Designing a nanobody against the iron-sulfur cluster assembly protein CyaY

The target, CyaY: MNETEFHQLVDSQLERIEAAIDEAGADIDYETSGNVMTLEFDDGSQIIINRQEPMREIWLASKSGGYHFKSIDGEWICSKTGLELLTLLKQECDKHADEPIDWV

The starting nanobody, numbered sequentially rather than by an antibody scheme: EVQLVESGGGLVQPGGSLRLSCAASGFTFSDAEMAWFRQAPGKEREFVAESDINGTTYYGASVVGRFTMSRDDSKNTVYLQMNSLRAEDTAVYYCAAFVWYSNGIPGFYWGQGTLVTVSS

Structure prediction before any mutation:
């Protein structure tokens, strides 16, 4: 996967994350600056999502720890857990949120 | 200044063992997740092992059962014990650190790498 292809796939994935948060009506403030997307929760805790170009990976950090995802056939799969990125992100958001999130 | 310095790479025969070290400085070691990655010639960098913030270790499928990651907090050092080495383990091995700062932005750092060659 070349560099341009990587950034296009990551941009698409970040849009899917934003759409999932918006569709759920979740109280999560998201912002992207450079290579870093920040999700901020009501209690001030954060999840950080960072694109890591040398590995062609997306990295996610929460209070639970760090996770790294490689693109396999258009899906982002965590190398250490085997979970798909949105699945793992929803689990981590549920841990950070004060109230249950109704994921669509 | 954050530094990660790998050592212990070299030439080894198939079936042999090596122990890699990564000395870390410039951050609070006990609060960081530490990892090993490797890059074989012509391939993308791949996950080898990680020690998460809870102390749980994880391994890539190609190395599970053969490699053991450990840490020594008194020396700010992580180790990768590599046993039953195979030709496909030939790669540059990189130490990595994932550091959370109080401002919520993670610091991610790579070492310079150490070469492991498995050849008869």
């Amino acid at each position: 996967m070349n560099e341009t292809e990587f950034h296009q796939l990551v941009d698409s994935q970040l849009e899917r994350i934003e759409a999932a948060i918006d569709e759920a009506g979740a109280d999560i403030d998201y912002e992207t600056s450079g290579n870093v997307m920040t999700l901020e929760f009501d209690d001030g805790s954060q999840i950080i999502i960072n694109r890591q170009e040398p590995m062609r990976e997306i990295w996610l950090a929460s209070k639970s720890g760090g996770y790294h995802f490689k693109s396999i056939d258009g899906e982002w799969i965590c190398s250490k857990t085997g979970l798909e990125l949105l699945t793992l992100l929803k689990q981590e958001c549920d841990k950070h949120a004060d109230e249950p999130i109704d994921w669509v | 200044e954050v530094q990660l310095v790998e050592s212990g790479g070299g030439l080894v025969q198939p079936g042999g063992s090596l122990r890699l070290s990564c000395a870390a400085s410039g951050f609070t070691f006990s609060d960081a997740e530490m990892a090993w990655f490797r890059q074989a010639p012509g391939k993308e960098r791949e996950f080898v092992a990680e020690s998460d913030i809870n102390g749980t270790t994880y391994y890539g499928a190609s190395v599970v059962g053969r490699f053991t990651m450990s840490r020594d907090d008194s020396k700010n050092t992580v180790y990768l014990q590599m046993n039953s080495l195979r030709a496909e383990d030939t790669a540059v091995y990189y130490c990595a650190a994932f550091v959370w700062y109080s401002n919520g932005i993670p610091g991610f750092y790579w070492g310079q790498g150490t070469l492991v060659t498995v050849s008869s």

All structures and binding outcomes here are computed predictions, and none comes from an experiment.

The first step is E33N/E50Y. In the starting design, our initial reference, E33 in CDR1 rests on target G65 and hydrogen-bonds to the backbone of target G66. E50 in CDR2 hydrogen-bonds to target H68 and forms a salt bridge with target K80. The variant's predicted affinity is far lower than that of the reference. No reliable bound structure emerges. Tyrosine cannot keep the salt bridge and asparagine may be too short to reach the backbone, but their effects cannot be separated.

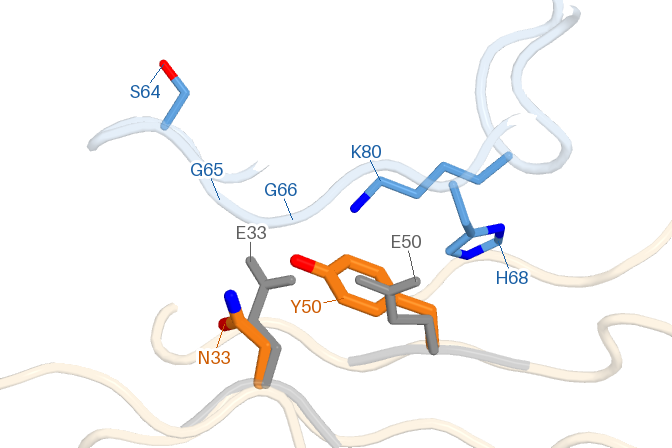
E33N/E50Y overlaid on the reference pose near target G66, H68 and K80, with old side chains gray, new ones orange and target residues blue. These views use one predicted model apiece and draw its polar contacts as dashes; the text goes by what most predictions agree on, which may be fewer bonds.

Next comes E33Q/T57L, which alters the same glutamate beside target G65 and G66, along with a CDR2 threonine that has no lasting target contact. Following these edits, the target is predicted to be bound better, and the variant becomes the reference. Q33 keeps the backbone hydrogen bond and now lies against target G66, while L57 makes no persistent contact. A neutral amide of glutamate's length may suit this exposed backbone, although an indirect contribution from L57 is possible.

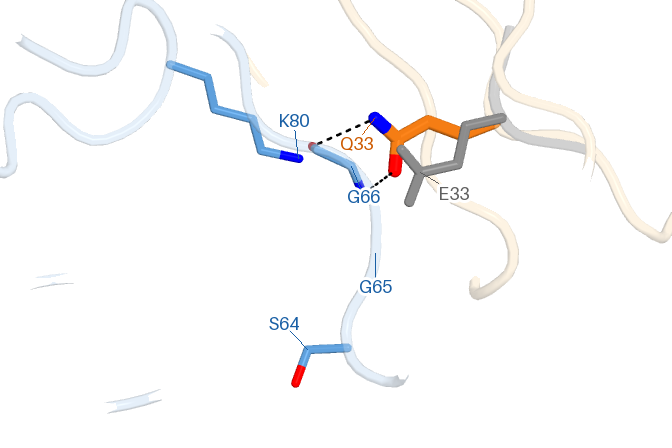
E33Q beside target S64, G65 and G66.

Q33H/E50Y replaces the glutamine bonded to target G66 and the glutamate paired with target H68 and K80. The predicted effect on binding is a large impairment. The model finds no convincing placement for the binder. Both variants containing Y50 have behaved this way, which casts suspicion on losing the acid, though each also changes position 33.

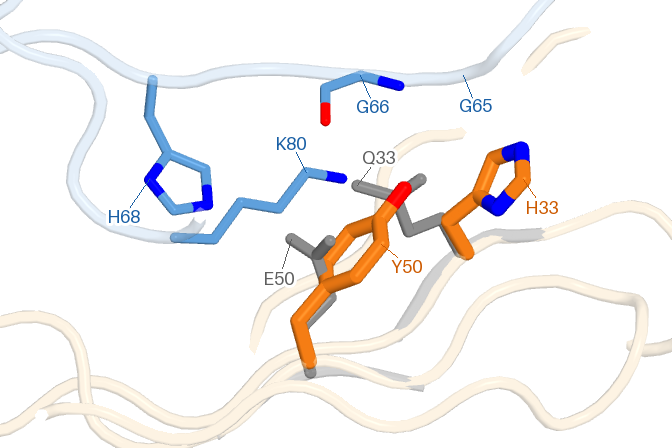
Q33H/E50Y superimposed on the reference pose near target G66, H68 and K80.

In Y58M/F108L, the outgoing CDR2 tyrosine lies against target K80, and the CDR3 phenylalanine against target N50 and W59. The prediction: a worse binder. M58 still touches the lysine, but L108 retains only the tryptophan contact, and Q33 no longer rests on target G66. Both replacements are hydrophobic, so the flat shape of one or both rings may be what is missed.

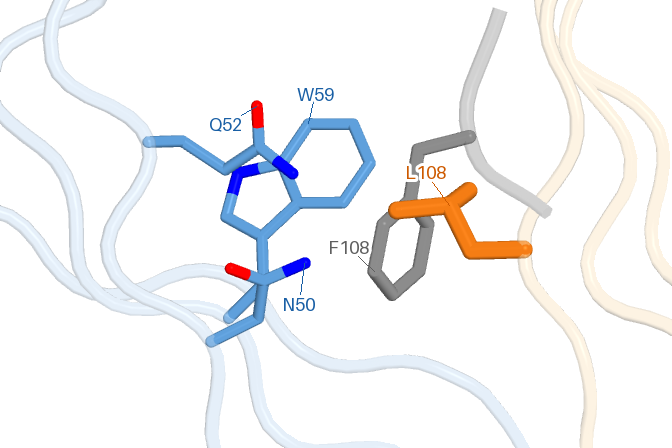
F108L near target N50, Q52 and W59.

Y58R changes only the tyrosine that leans on target K80. Against this target, it makes for a much worse binder in the prediction. The complex has no dependable structure. A plausible reason is that arginine removes a ring from the lysine's hydrocarbon stem and brings a like charge close to its tip.

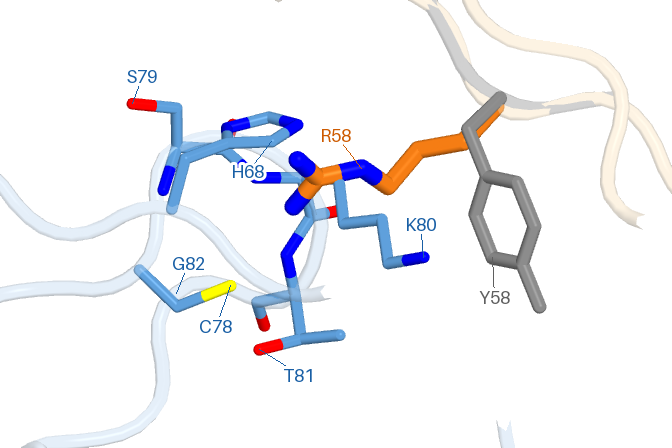
Y58R overlaid on the reference pose near target H68, S79 and K80.

F108N tests the ring touching target N50 and W59 on its own. Computed affinity falls far below that of the reference. No binding arrangement is well supported, which suggests that a small polar amide cannot replace a broad nonpolar surface against the target's tryptophan.

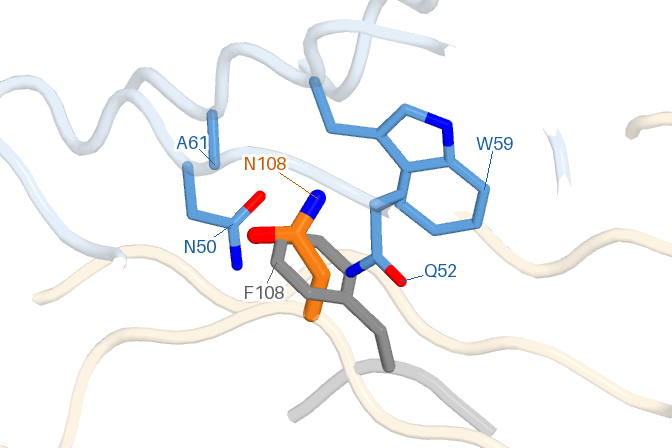
F108N among target N50, Q52, W59 and A61.

E50D/F108Y shortens the acid that meets target H68 and K80, and adds a hydroxyl to the ring on target N50 and W59. After these edits, the target is expected to be bound less well. D50 keeps the salt bridge but loses the histidine bond, and Y108 touches only the tryptophan. Binder F98 and P106 also lose contact with target G66 and A61, respectively. The shorter reach, the added hydroxyl or both may unsettle the fit.

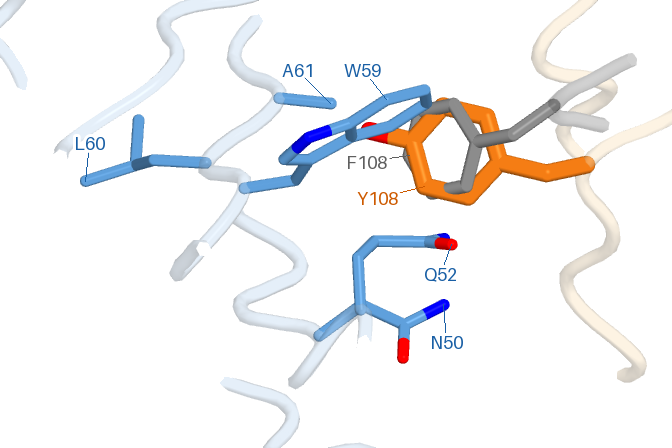
F108Y beside target N50, W59 and A61.

W100D replaces the CDR3 tryptophan that covers target A61, G65 and G66. The modelled result is an impairment of binding. D100 finds no stable partner, and a new contact between Q33 and target G65 evidently does not compensate. Alanine and glycines leave a shallow surface that a large ring can probably cover much better than a short acid.

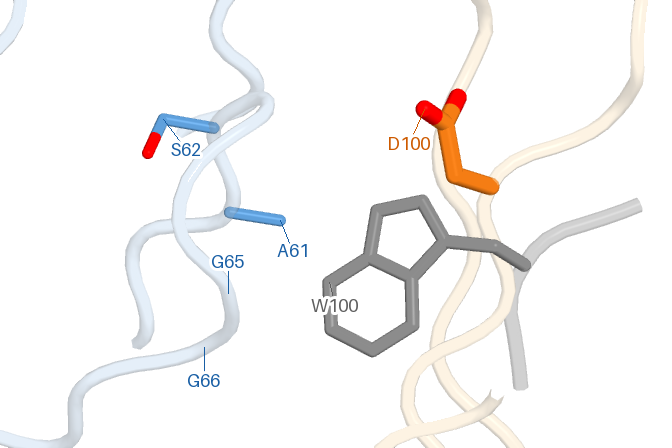
W100D near target A61, S62, G65 and G66.

W100T/F108Q exchanges two CDR3 rings, one on target A61, G65 and G66 and the other on target N50 and W59. The forecast: a much worse binder. No credible complex is found. This agrees with the single edits, in which a polar replacement for either ring was already costly.

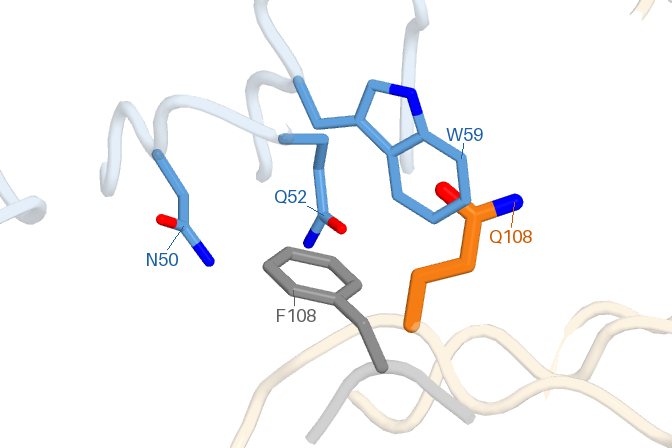
F108Q placed on the reference pose near target N50, Q52 and W59.

I53R/I105H changes two isoleucines. I53 in CDR2 has no regular target contact, and I105 in CDR3 only grazes target Q46. Together the edits make for a far better predicted binder, which becomes the reference. R53 hydrogen-bonds to the backbone of target K63. H105 lies against target Q46 and hydrogen-bonds both to it and to the backbone of target G44.

Elsewhere, binder F37, R45 and P106 gain contacts with target M55, P54 and Q46, respectively, while E50 keeps its salt bridge but packs less closely on target K80. The likely lesson is that polar groups at the rim offer bonds that isoleucine's side chain cannot make. Neither edit can be credited alone.

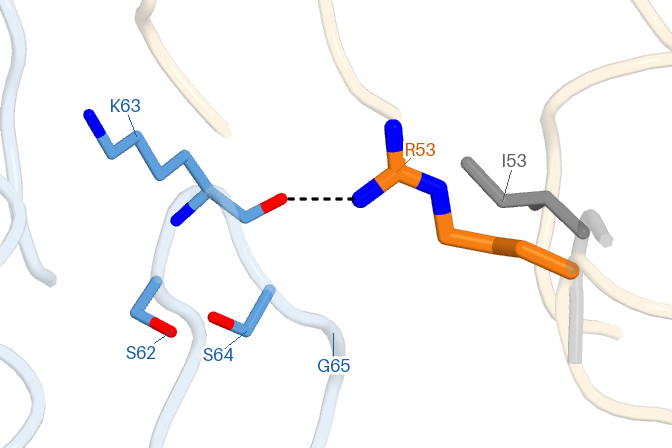
I53R beside target S62, K63, S64 and G65.

E50D/Y58H alters both residues that meet target K80, including the glutamate bonded to target H68. The variant's affinity appears far lower in the prediction. Both new residues still reach the lysine, but the histidine bond is gone. Binder W100 also shifts toward target K63 and H96, leaving G65 and G66 and losing a hydrogen bond to the backbone of target S62. Smaller side chains here may disturb the seating of the whole binder.

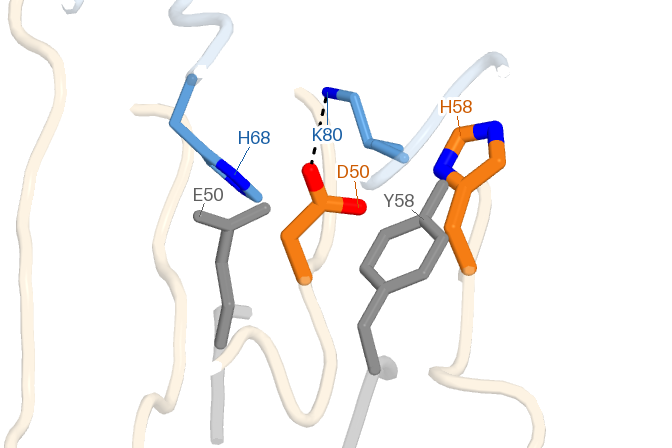
E50D/Y58H next to target H68 and K80.

E50K/F98Y reverses the charge facing target H68 and K80, and adds a hydroxyl to the CDR3 ring on target W59 and G66. With these edits, the target is predicted to be bound far more weakly. The binder has no trustworthy docked position. Repulsion between K50 and the target's lysine is a natural explanation, but crowding by Y98 could also contribute.

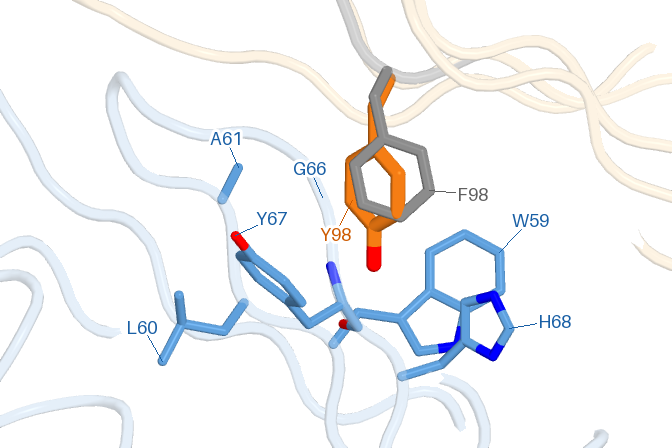
F98Y overlaid on the reference pose near target W59, G66 and H68.

E50D/F108I again shortens the acid at target H68 and K80. It also replaces a ring that, in the current reference, spans target I48, N50, W59 and A61. The computed effect on binding is a severe impairment. D50 holds the lysine alone, and I108 reaches only target I48 and W59. Despite new contacts from binder F37 and F98, framework R45 loses its backbone hydrogen bond to target P54, and W100 leaves target G66. Preserving charge and hydrophobicity seems insufficient when reach and shape change.

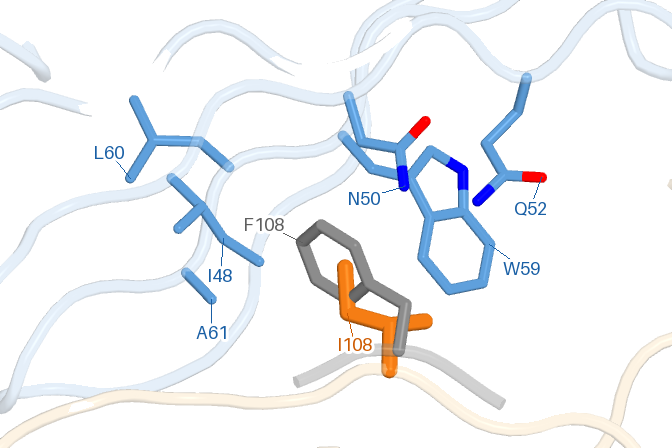
F108I among target I48, N50, W59 and A61.

R53K/Y58R replaces the arginine bonded to the backbone of target K63 and the tyrosine on target K80. The prediction: a far weaker binder. No bound geometry can be assigned with confidence. Y58R did the same by itself, so this step says little about lysine at position 53.

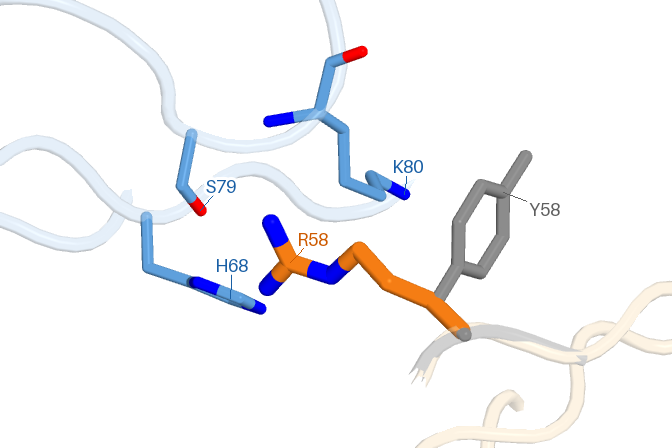
Y58R superimposed on the reference pose near target H68, S79 and K80.

Y58K/P106A changes that tyrosine on target K80 together with the CDR3 proline seated on target Q46, I48 and A61. Against the target, the pair is expected to make a worse binder. K58 still touches the lysine, but A106 only brushes target I48 and A61, and H105 loses its bond to target G44. Adjacent positive charges and a looser CDR3 are both possible causes.

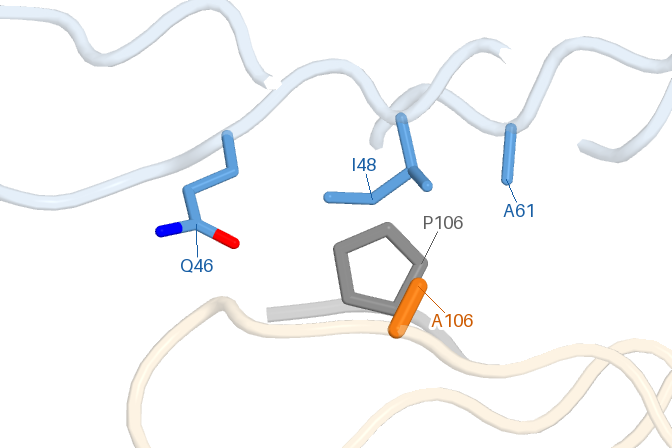
P106A near target Q46, I48 and A61.

F98T puts a small polar residue in place of the ring on target W59 and G66. Predicted affinity is higher than that of the reference, and the edit is carried forward. T98 makes only a glancing contact with target A61. Framework F37 now meets target H68, while F47 and E50 lose their contacts with that histidine. These changes do not clearly explain the gain, although removing bulk may let neighboring side chains settle.

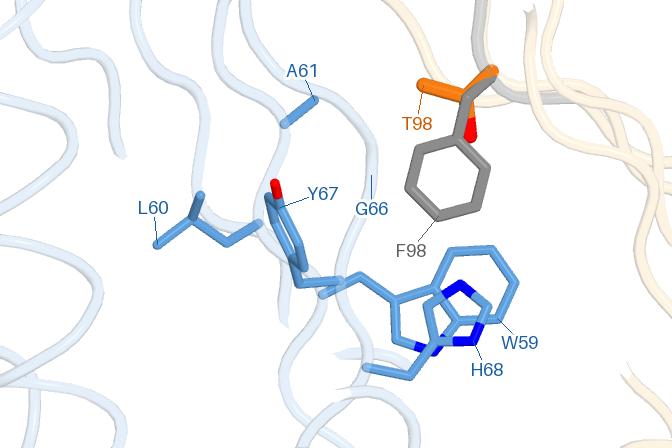
F98T near target W59, A61, G66 and H68.

P106I replaces only the proline on target Q46, I48 and A61. Following this edit, the target is predicted to be bound far worse. I106 keeps the latter two contacts, but H105 loses its hydrogen bonds to target G44 and Q46, and R53 loses one to the backbone of target S64. Framework E44 gains a salt bridge with target R56, apparently too little to compensate. Proline probably holds the loop in a shape that presents H105, which would also fit the bond lost with alanine.

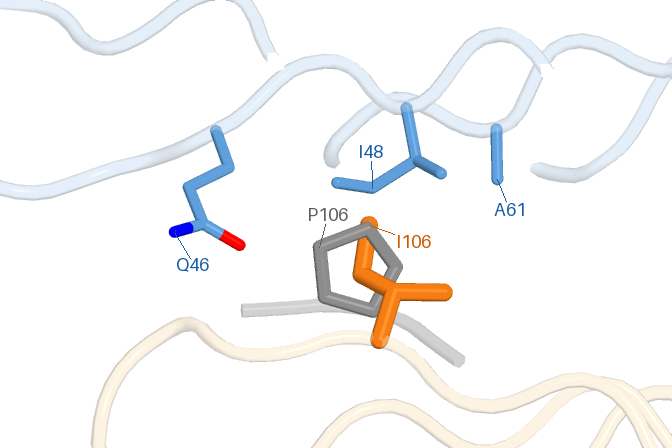
P106I beside target Q46, I48 and A61.

The best design is therefore the one reached with F98T. It carries E33Q/I53R/T57L/F98T/I105H, has a confidently modelled interface and is predicted to bind far better than the start.

Its sequence: EVQLVESGGGLVQPGGSLRLSCAASGFTFSDAQMAWFRQAPGKEREFVAESDRNGTLYYGASVVGRFTMSRDDSKNTVYLQMNSLRAEDTAVYYCAATVWYSNGHPGFYWGQGTLVTVSS

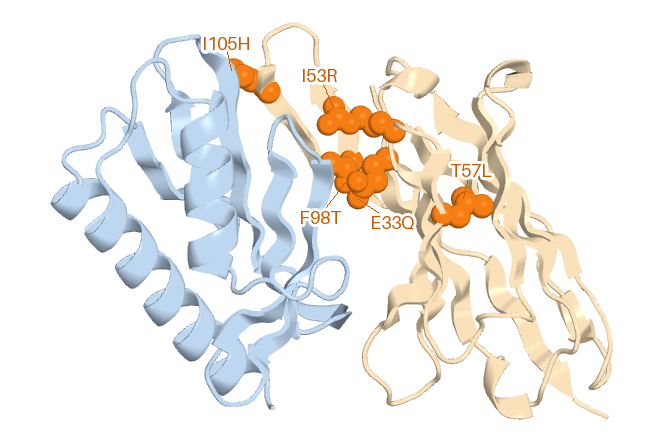
The final complex, with the target pale blue, the binder pale orange and side chains that differ from the start shown as orange spheres.

For this target, the predictions favor a nonpolar center with polar contacts around it. Binder F108 covers the target's strand face around I48, W59 and A61, and every replacement tried there occurs in a weaker predicted binder. Position 100 favors a broad tryptophan over target G65 and G66, and position 106 favors proline. Framework F37, R45 and W110 extend the interface across target P54, M55 and W59, though they were never varied. Bulk is not needed everywhere, since position 98 does better with threonine than with phenylalanine.

At the rim, the favored designs place hydrogen-bonding side chains against the target's backbone: Q33 at G66, R53 at K63 and S64, and H105 at G44, with a further bond to Q46. The evidence for these comes from paired edits. Target K80 is best met by glutamate at position 50 and tyrosine at 58. The predictions argue against positive charge beside that lysine, small polar residues at 100 or 108 and loss of the proline at 106. Less certainly, because it was never tried alone, they also disfavor shortening or removing the acid at 50.